# Fitting an antibody to an acidic site on 4a-hydroxytetrahydrobiopterin dehydratase

Covering a charged protein surface has a chemical price, because each buried carboxylate gives up water and needs a new partner. The site studied here on 4a-hydroxytetrahydrobiopterin dehydratase posed that problem across a helix, a loop and neighbouring strands, where glutamates lay among nonpolar side chains and a lysine. The binder was an antibody Fv, with its heavy and light chains each numbered sequentially. All structures and binding outcomes described here were computed, and none was measured.

Target sequence: MFVRFIVLLLVSFNQGFAKTCKLSEAELSQALPHLEAAGWALTETGDAIERIFTFSDSNEAFGFMTRCALKAESINHHPKWSNVYNRVAVTLTTHDVGGLSNLDLNMAVFMVELAG

Starting design: VH: DVQLQESGPSLVKPSQTLSLTCSVTGDEESLYYLSWIRKFPGNRLEYMGYVSLDGDTGYNPSLKSRISITRDTSKNQYYLDLNSVTTEDTATYYCANSGGTYWGQGTLVTVSA VL: DIVLTQSPATLSVTPGNSVSLSCRASQSVGFRLHWYQQKSHESPRLLIKYANRRASGIPSRFRGRGRGTRFRLSINSVETEDFGMYFCQQVRGPPRTFGGGTKLEIK

A model of the two together, with the target as the first chain:
């Protein structure tokens, strides 16, 4: 549901996956309920989304990060993140546009799918 | 769910530092940011500032660098230090998460000679 | 700072009637406005987030509307437990700011 909906939103916004496009306030407002249902929230500053992923152990957390790093490299868009034991705290934002972009949503979809 | 609880002195003398602790229990995984808010007599609310899981902070400019918000990662505790208090800092102090869904019960701090 | 002006300051209502509370921002906050309820001796309770989304567990009689600089909170068929203070909060720009509040009291 979340993955399919966000992909449709990106297409609906006429945004290419390879090109960086800042989300308008209307686009963000439309996406945010679905992002929240998938565990993401706007940060205190309002220009990023954040989520903490929790796994059964440190190996699972590291495996998740490794696969996300491969995806991040493939789209040239990298998260701000940290790991403590079985927890991975993730922040997604696009500095070049001063807020959230299609690349942040692309990465958010991938991370949710990978975490299962 | 997450539970937040403020603790600290209820009476502080002018010119001293007000120091409060916010203790977090329950599902700490849901708490990326911790904020402090205060309510003055007369029902005026003021956002004081935040600290993030990464230690990043942002403070209300009105507090003139008197404020410090910190955390202890090993204890799931967050701290508010407000320096050089006056009677105008008399308020009920709350800690809350960024989304506003979890609030402590609040602690009244009176600044009086 | 973004200043939020709430009106009226006090609103008297007979239970069963409906009310609307106003919040006006000094500059656009988009959809980034929350509404809180605070009863005497209680912590604030989140009612509406992001202009029009009810928080978990909030009755459907509470409804938020608006964007940009003008926002309203409606309470249909006010119940006795609804009396208290209501605050809007903008979460667009630092620092986050609150309105001065509207006191909802029994007529």
């Amino acid at each position: 549901m979340f993955v399919r909906f966000i992909v449709l939103l990106l297409v609906s916004f006429n945004q290419g996956f390879a090109k960086t496009c800042k989300l308008s306030e209307a686009e963000l407002s439309q996406a945010l309920p679905h992002l929240e249902a998938a565990g993401w929230a706007l940060t205190e500053t309002g220009d990023a989304i954040e989520r903490i992923f929790t796994f059964s152990d440190s190996n699972e957390a590291f495996g998740f990060m490794t696969r996300c790093a491969l995806k991040a490299e493939s789209i040239n868009h990298h998260p701000k993140w940290s790991n403590v034991y079985n927890r991975v705290a993730v922040t997604l934002t696009t500095h070049d546009v001063g807020g959230l972009s299609n690349l942040d949503l692309n990465m958010a979809v991938f991370m949710v799918e990978l975490a299962g | 769910d997450v539970q937040l609880q403020e603790s600290g002195p209820s009476l502080v003398k002018p010119s001293q530092t007000l120091s409060l602790t916010c203790s977090v229990t329950g599902d700490e995984e849901s708490l990326y940011y911790l904020s402090w808010i205060r309510k003055f007599p007369g029902n005026r609310l003021e956002y004081m500032g935040y600290v993030s899981l990464d230690g990043d902070t942002g403070y209300n400019p009105s507090l003139k660098s008197r404020i410090s918000i910190t955390r202890d990662t090993s204890k799931n505790q967050y701290y508010l230090d407000l320096n050089s208090v006056t009677t105008e800092d008399t308020a009920t102090y709350y800690c809350a998460n960024s989304g506003g869904t979890y609030w402590g019960q609040g602690t009244l701090v009176t600044v009086s000679a | 700072d973004i200043v939020l002006t709430q009106s009226p300051a006090t609103l008297s209502v007979t239970p069963g009637n409906s009310v609307s509370l106003s919040c006006r921002a000094s500059q656009s906050v988009g959809f980034r406005l929350h509404w809180y309820q605070q009863k005497s001796h209680e912590s604030p309770r989140l009612l509406i987030k992001y202009a029009n989304r009810r928080a978990s567990g909030i009755p459907s009689r509470f409804r938020g509307r608006g964007r940009g600089t003008r926002f309203r909170l409606s309470i249909n068929s006010v119940e006795t437990e609804d009396f208290g203070m209501y605050f809007c909060q903008q979460v667009r720009g630092p620092p986050r700011t609150f309105g001065g509040g509207t006191k909802l009291e029994i007529k």

Each variant was built on the current lead, initially the starting design, and compared with it.

## 1. Heavy Y32P, L53Y and D54F

Heavy Y32, in CDR-H1, lay against target E50 and I52 and hydrogen-bonded to T91. In CDR-H2, heavy L53 touched target I52 and heavy D54 formed a salt bridge with target K80. Replacing all three improved predicted binding, and the variant became the current lead.

Heavy P32 kept contact with target E50, heavy Y53 reached A89, and heavy F54 spread across K80, W81, S82 and A89. Broader aromatic packing on the strands may have outweighed the lost polar contacts, including a hydrogen bond from heavy S98 to target E44, although no substitution could be credited individually.

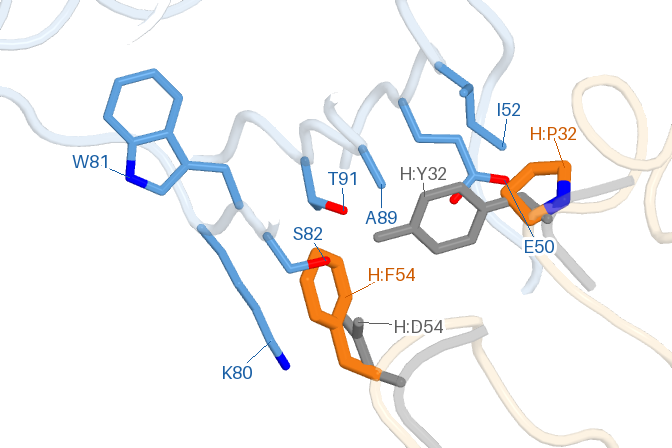
Heavy D54F and Y32P near target E50, I52, K80, W81, S82, A89 and T91, with old side chains gray, new ones orange and target residues blue. Only one of the repeated predictions is pictured each time, with dashes for its possible hydrogen bonds; the discussion ignores those that don't recur across predictions.

## 2. Light F31S

Light F31, in CDR-L1, rested on L28, S29 and L32 of the target helix. With serine in its place, the variant ranked far worse. The small side chain only grazed target S29, and light Y50 lost contact with target L42. The phenyl ring had probably supplied a nonpolar cover for the leucines that serine could not.

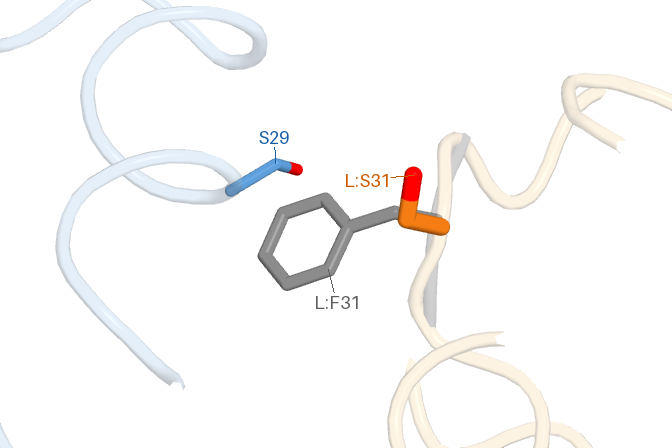
Light F31S near target S29, with the old binder laid onto the new pose.

## 3. Heavy F54Y and light F31V

These substitutions altered the ring lying on target K80, W81, S82 and A89 and the ring on the target helix, respectively. Predicted binding was sharply reduced. The complex could not be modelled with confidence, so contacts offered no explanation, and the added hydroxyl could not be separated from the shortened side chain.

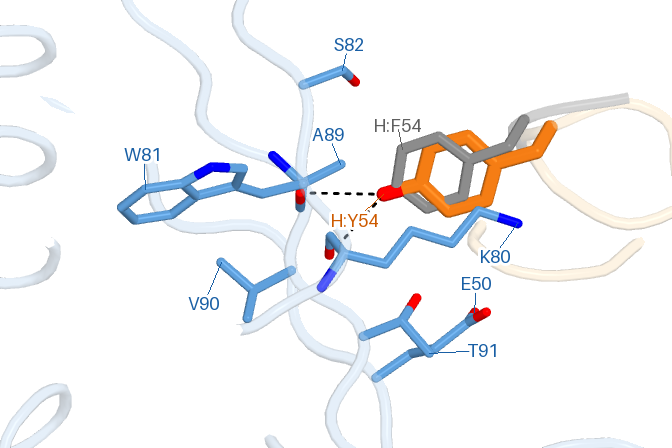
Heavy F54Y with target E50, K80, W81, S82, A89, V90 and T91.

## 4. Heavy Y53I and F54Y, light R96Q

Heavy Y53 touched target A89, beside heavy F54 on the strands, while light R96 in CDR-L3 formed a salt bridge with target loop residue E44. The combination ranked far below the lead.

Heavy I53 still touched target A89, and heavy Y54 gained hydrogen bonds to T91 and the backbone of K80 and A89. Light Q96 offered target E44 only a neutral hydrogen bond. Losing the countercharge was a plausible cause, though new hydrogen bonds can also fail to repay the cost of displacing water.

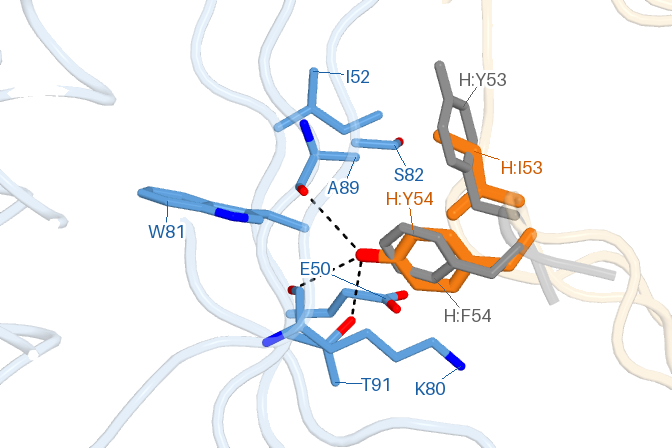
Heavy F54Y and Y53I among target E50, I52, K80, W81, S82, A89 and T91.

## 5. Heavy S98L and light R92K

Both original residues only brushed the target loop, heavy S98 of CDR-H3 at L42 and E44, and light R92 of CDR-L3 at T45. Together the substitutions greatly reduced predicted binding. Heavy L98 pressed against target T43 and E44, light K92 remained peripheral, and light R53 lost its salt bridge to target E36. Leucine may have crowded the carboxylate and shifted the fit, but it was not tested alone.

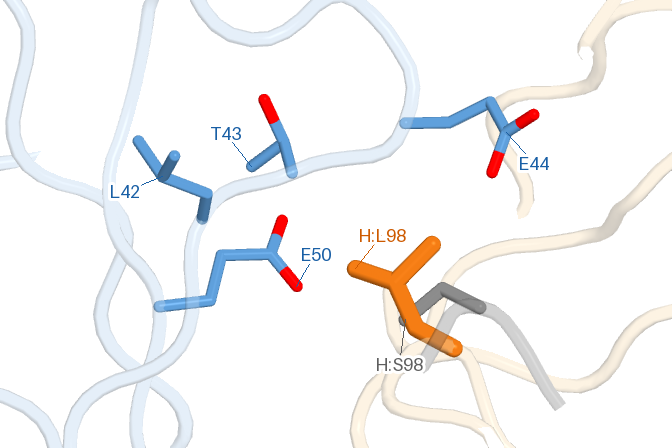
Heavy S98L beside target L42, T43, E44 and E50.

## 6. Heavy E28W and light F31Y

In the lead, heavy E28 of CDR-H1 paired with target R87, and light F31 covered target L28, S29 and L32. This variant ranked much worse. Heavy W28 found no stable contact, while light Y31 lay on target A26 and S29, away from the leucines. The hydroxyl may have displaced the ring, although the lost salt bridge could also have contributed.

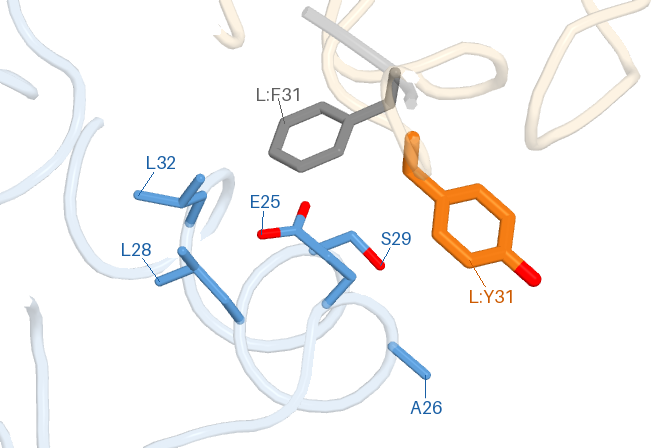
Light F31Y with target E25, A26, L28, S29 and L32.

## 7. Light F31L

Leucine replaced the phenyl ring on target L28, S29 and L32 while keeping the position nonpolar. A large reduction in predicted binding followed. Light L31 reached only target S29, suggesting that hydrophobicity was insufficient without the length and flat face of phenylalanine.

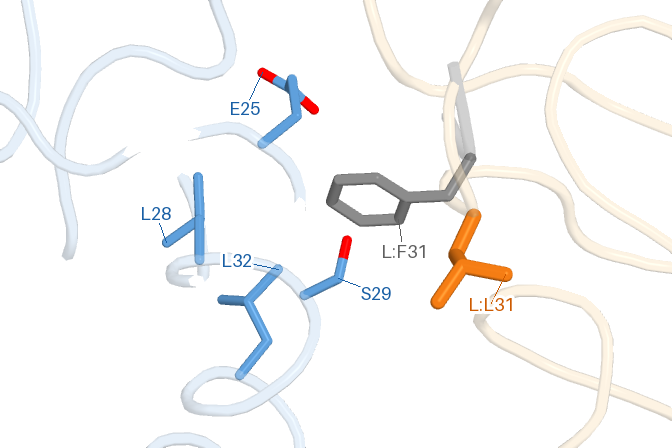
Light F31L alongside target E25, L28, S29 and L32.

## 8. Heavy E29S and S98A, light R32P

Heavy E29 lay against target I52 and R87, and heavy S98 skimmed the target loop. Light R32, in CDR-L1, formed a salt bridge with target E25 and a hydrogen bond to the G46 backbone. The variant ranked far worse and yielded no reliable binding arrangement. Proline could make neither of the arginine's interactions and might have distorted CDR-L1, but the cause remained unresolved.

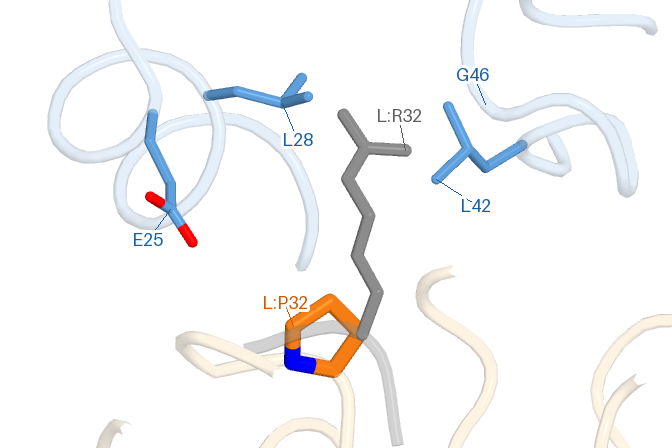
Light R32P with target E25, L28, L42 and G46.

## 9. Heavy D56L

Heavy D56, in CDR-H2, formed a salt bridge with target K80 in the lead. Exchanging it for leucine strongly reduced predicted binding, and heavy L56 scarcely met the lysine. Since this was the only substitution, the loss of the negative charge facing target K80 was the likely explanation.

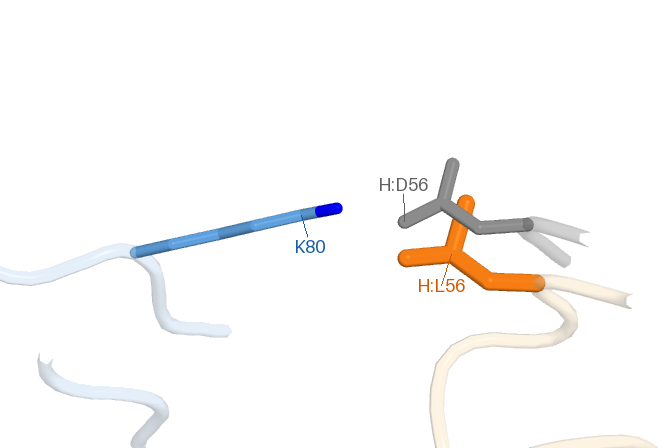
Heavy D56L next to target K80.

## 10. Heavy E29D and G100H

Heavy E29 contacted target I52 and R87, whereas heavy G100 in CDR-H3 had no persistent partner. The variant ranked better and was carried forward as the current lead.

Heavy D29 hydrogen-bonded to target T54, heavy H100 lightly touched target E44, and light F31 lost contact with target L32. The shorter acid may have suited the threonine hydroxyl, but these small shifts did not clearly explain the gain or assign it to either substitution.

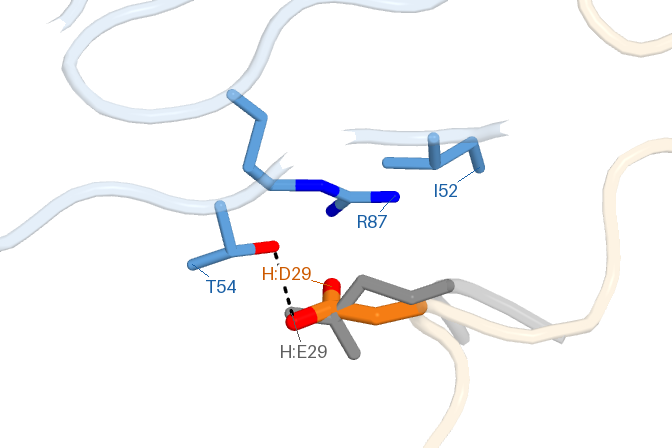
Heavy E29D near target I52, T54 and R87.

## 11. Heavy F54L, light R32H and R53I

Heavy F54 covered the target strands around W81. Light R32 paired with target E25 and the G46 backbone, and light R53 of CDR-L2 lay on target P33 and paired with E36. Predicted binding was greatly reduced, with no dependable model of the complex. Removing the ring and both arginines together may have weakened the hold on strands and helix alike.

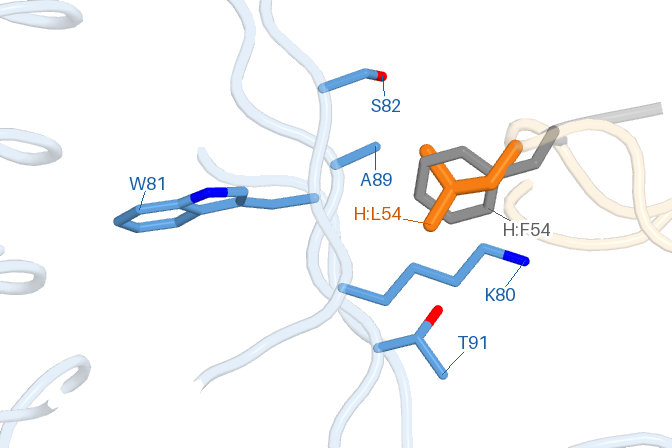
Heavy F54L with target K80, W81, S82, A89 and T91.

## 12. Heavy Y33F and Y53N, light F31N

Heavy Y33, in CDR-H1, touched target E44 and E50, heavy Y53 touched I52 and A89, and light F31 now sat on E25, L28 and S29. The resulting variant ranked far worse, and its placement on the target was uncertain. Small polar asparagines probably replaced the rings poorly, consistent with earlier results at light position 31, but individual effects were unknown.

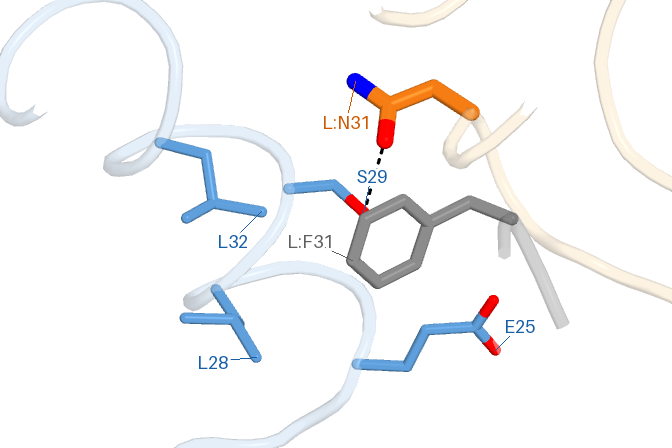
Light F31N with target E25, L28, S29 and L32.

## 13. Heavy Y33A

This substitution trimmed the ring lying against target E44 and E50 to a methyl group. Predicted binding was improved, making this variant the current lead. Heavy A33 had no lasting target contact, so new packing did not account for the gain. The tyrosine may have crowded the glutamates or screened them from water without adequate compensation.

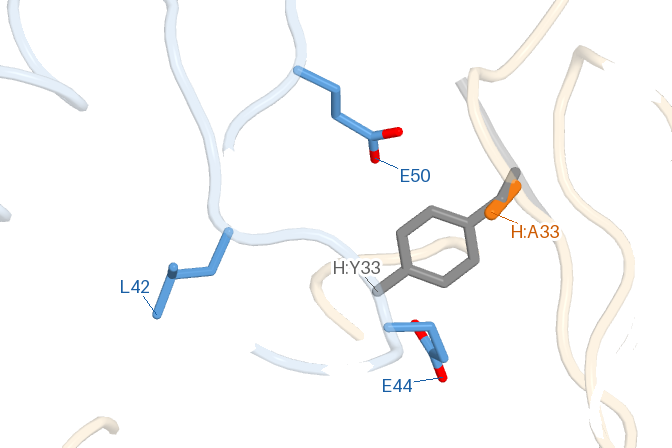
Heavy Y33A near target L42, E44 and E50.

## 14. Heavy S30E, light R53Y and R96Y

Heavy S30, in CDR-H1, had no regular target contact. Light R53 touched target P33 and paired with E36, while light R96 engaged both the carboxylate and backbone of target E44. The variant ranked worse than the lead.

Heavy E30 also remained unpartnered, light Y53 lay on target P33 and E36, and light Y96 only grazed target E44 and T45. Neutral rings probably could not make up for the lost salt bridges.

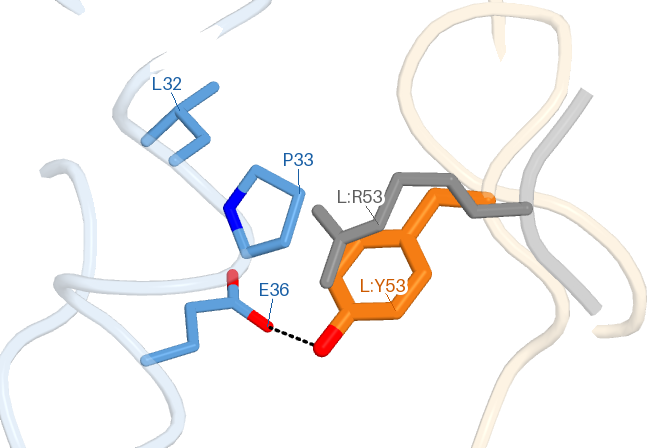
Light R53Y beside target L32, P33 and E36.

## 15. Light R53Y

Here the arginine contacting target P33 and E36 was replaced on its own. Predicted binding was reduced. Light Y53 retained contact with the proline, and light F31 regained target L32, but the salt bridge was gone. This isolated result suggested that the charge facing target E36 was worth more than the added packing.

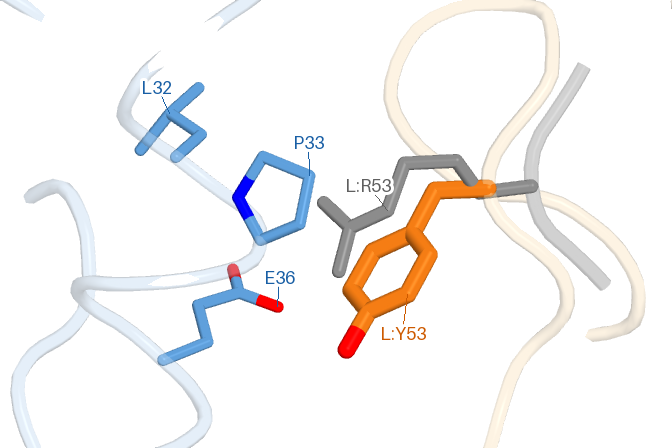
Light R53Y as a single substitution, with target L32, P33 and E36.

## 16. Heavy Y50M and light Y50M

Heavy Y50, in CDR-H2, lay on target E44 and T45, and light Y50, in CDR-L2, lay on target L32 and L42. The double methionine variant ranked much worse.

Heavy M50 kept only target E44, and light M50 only target L32. Heavy S35 also lost its hydrogen bond to target E44, and light F31 slipped off target L28. Rigid rings may have supported neighbouring contacts better than flexible methionines, though either substitution could have dominated.

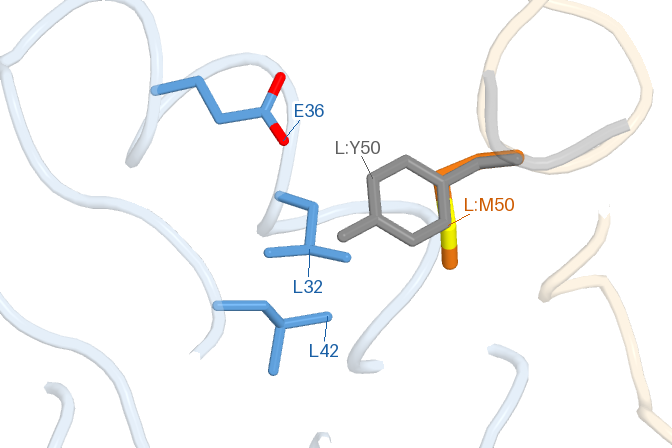
Light Y50M near target L32, E36 and L42.

## 17. Heavy E28L

Heavy E28, once paired with target R87, had no consistent contact in the current lead. Leucine left predicted binding essentially unchanged and was not retained. It merely brushed target I52, as might be expected of a position at the edge of the interface.

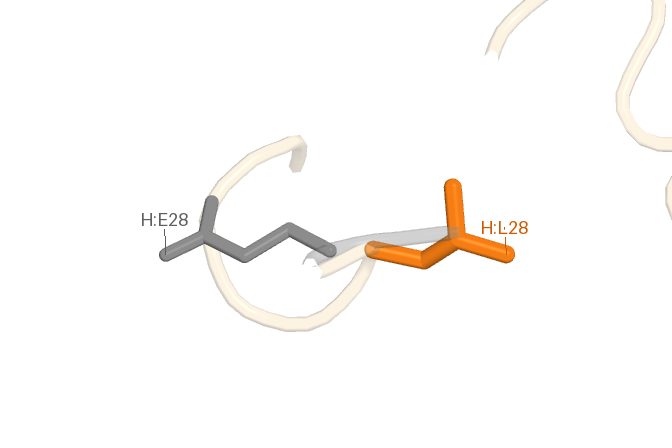
Heavy E28L, with no target residue close enough to be drawn.

## The final design and the preferences of the site

Variant 13 was the best overall. It ranked far better than the starting design and had a confidently modelled interface. It carried heavy E29D, Y32P, Y33A, L53Y, D54F and G100H, with the light chain unaltered.

Final design: VH: DVQLQESGPSLVKPSQTLSLTCSVTGDEDSLPALSWIRKFPGNRLEYMGYVSYFGDTGYNPSLKSRISITRDTSKNQYYLDLNSVTTEDTATYYCANSGHTYWGQGTLVTVSA VL: DIVLTQSPATLSVTPGNSVSLSCRASQSVGFRLHWYQQKSHESPRLLIKYANRRASGIPSRFRGRGRGTRFRLSINSVETEDFGMYFCQQVRGPPRTFGGGTKLEIK

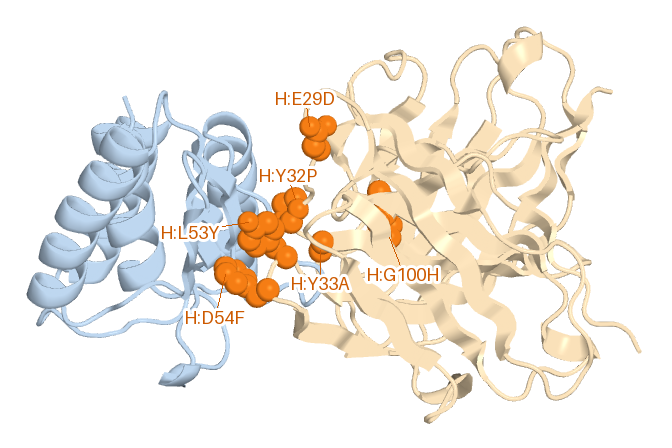
The final complex, with the target pale blue, the binder pale orange and side chains differing from the start shown as orange spheres.

The predictions favored aromatic cover and matched charges. Single substitutions supported phenylalanine at light 31 on the target helix, arginine at light 53 facing target E36, aspartate at heavy 56 facing target K80, and a small side chain at heavy 33 near target E44 and E50.

Other preferences rested on combined substitutions or modelled contacts and were less certain. Heavy P32, Y53 and F54 covered the target strands, and Y50 of each chain lay against the target loop. Target E44 was met by light R96 and hydrogen bonds from heavy S35 and Y47, target E25 by light R32, target E36 additionally by light K49, and target E50 by heavy S98.

The predictions therefore favored keeping these charged and polar partners, and avoiding smaller side chains at light 31, neutral replacements at light 53 or heavy 56, and bulk beside target E44 at heavy 33 and possibly heavy 98.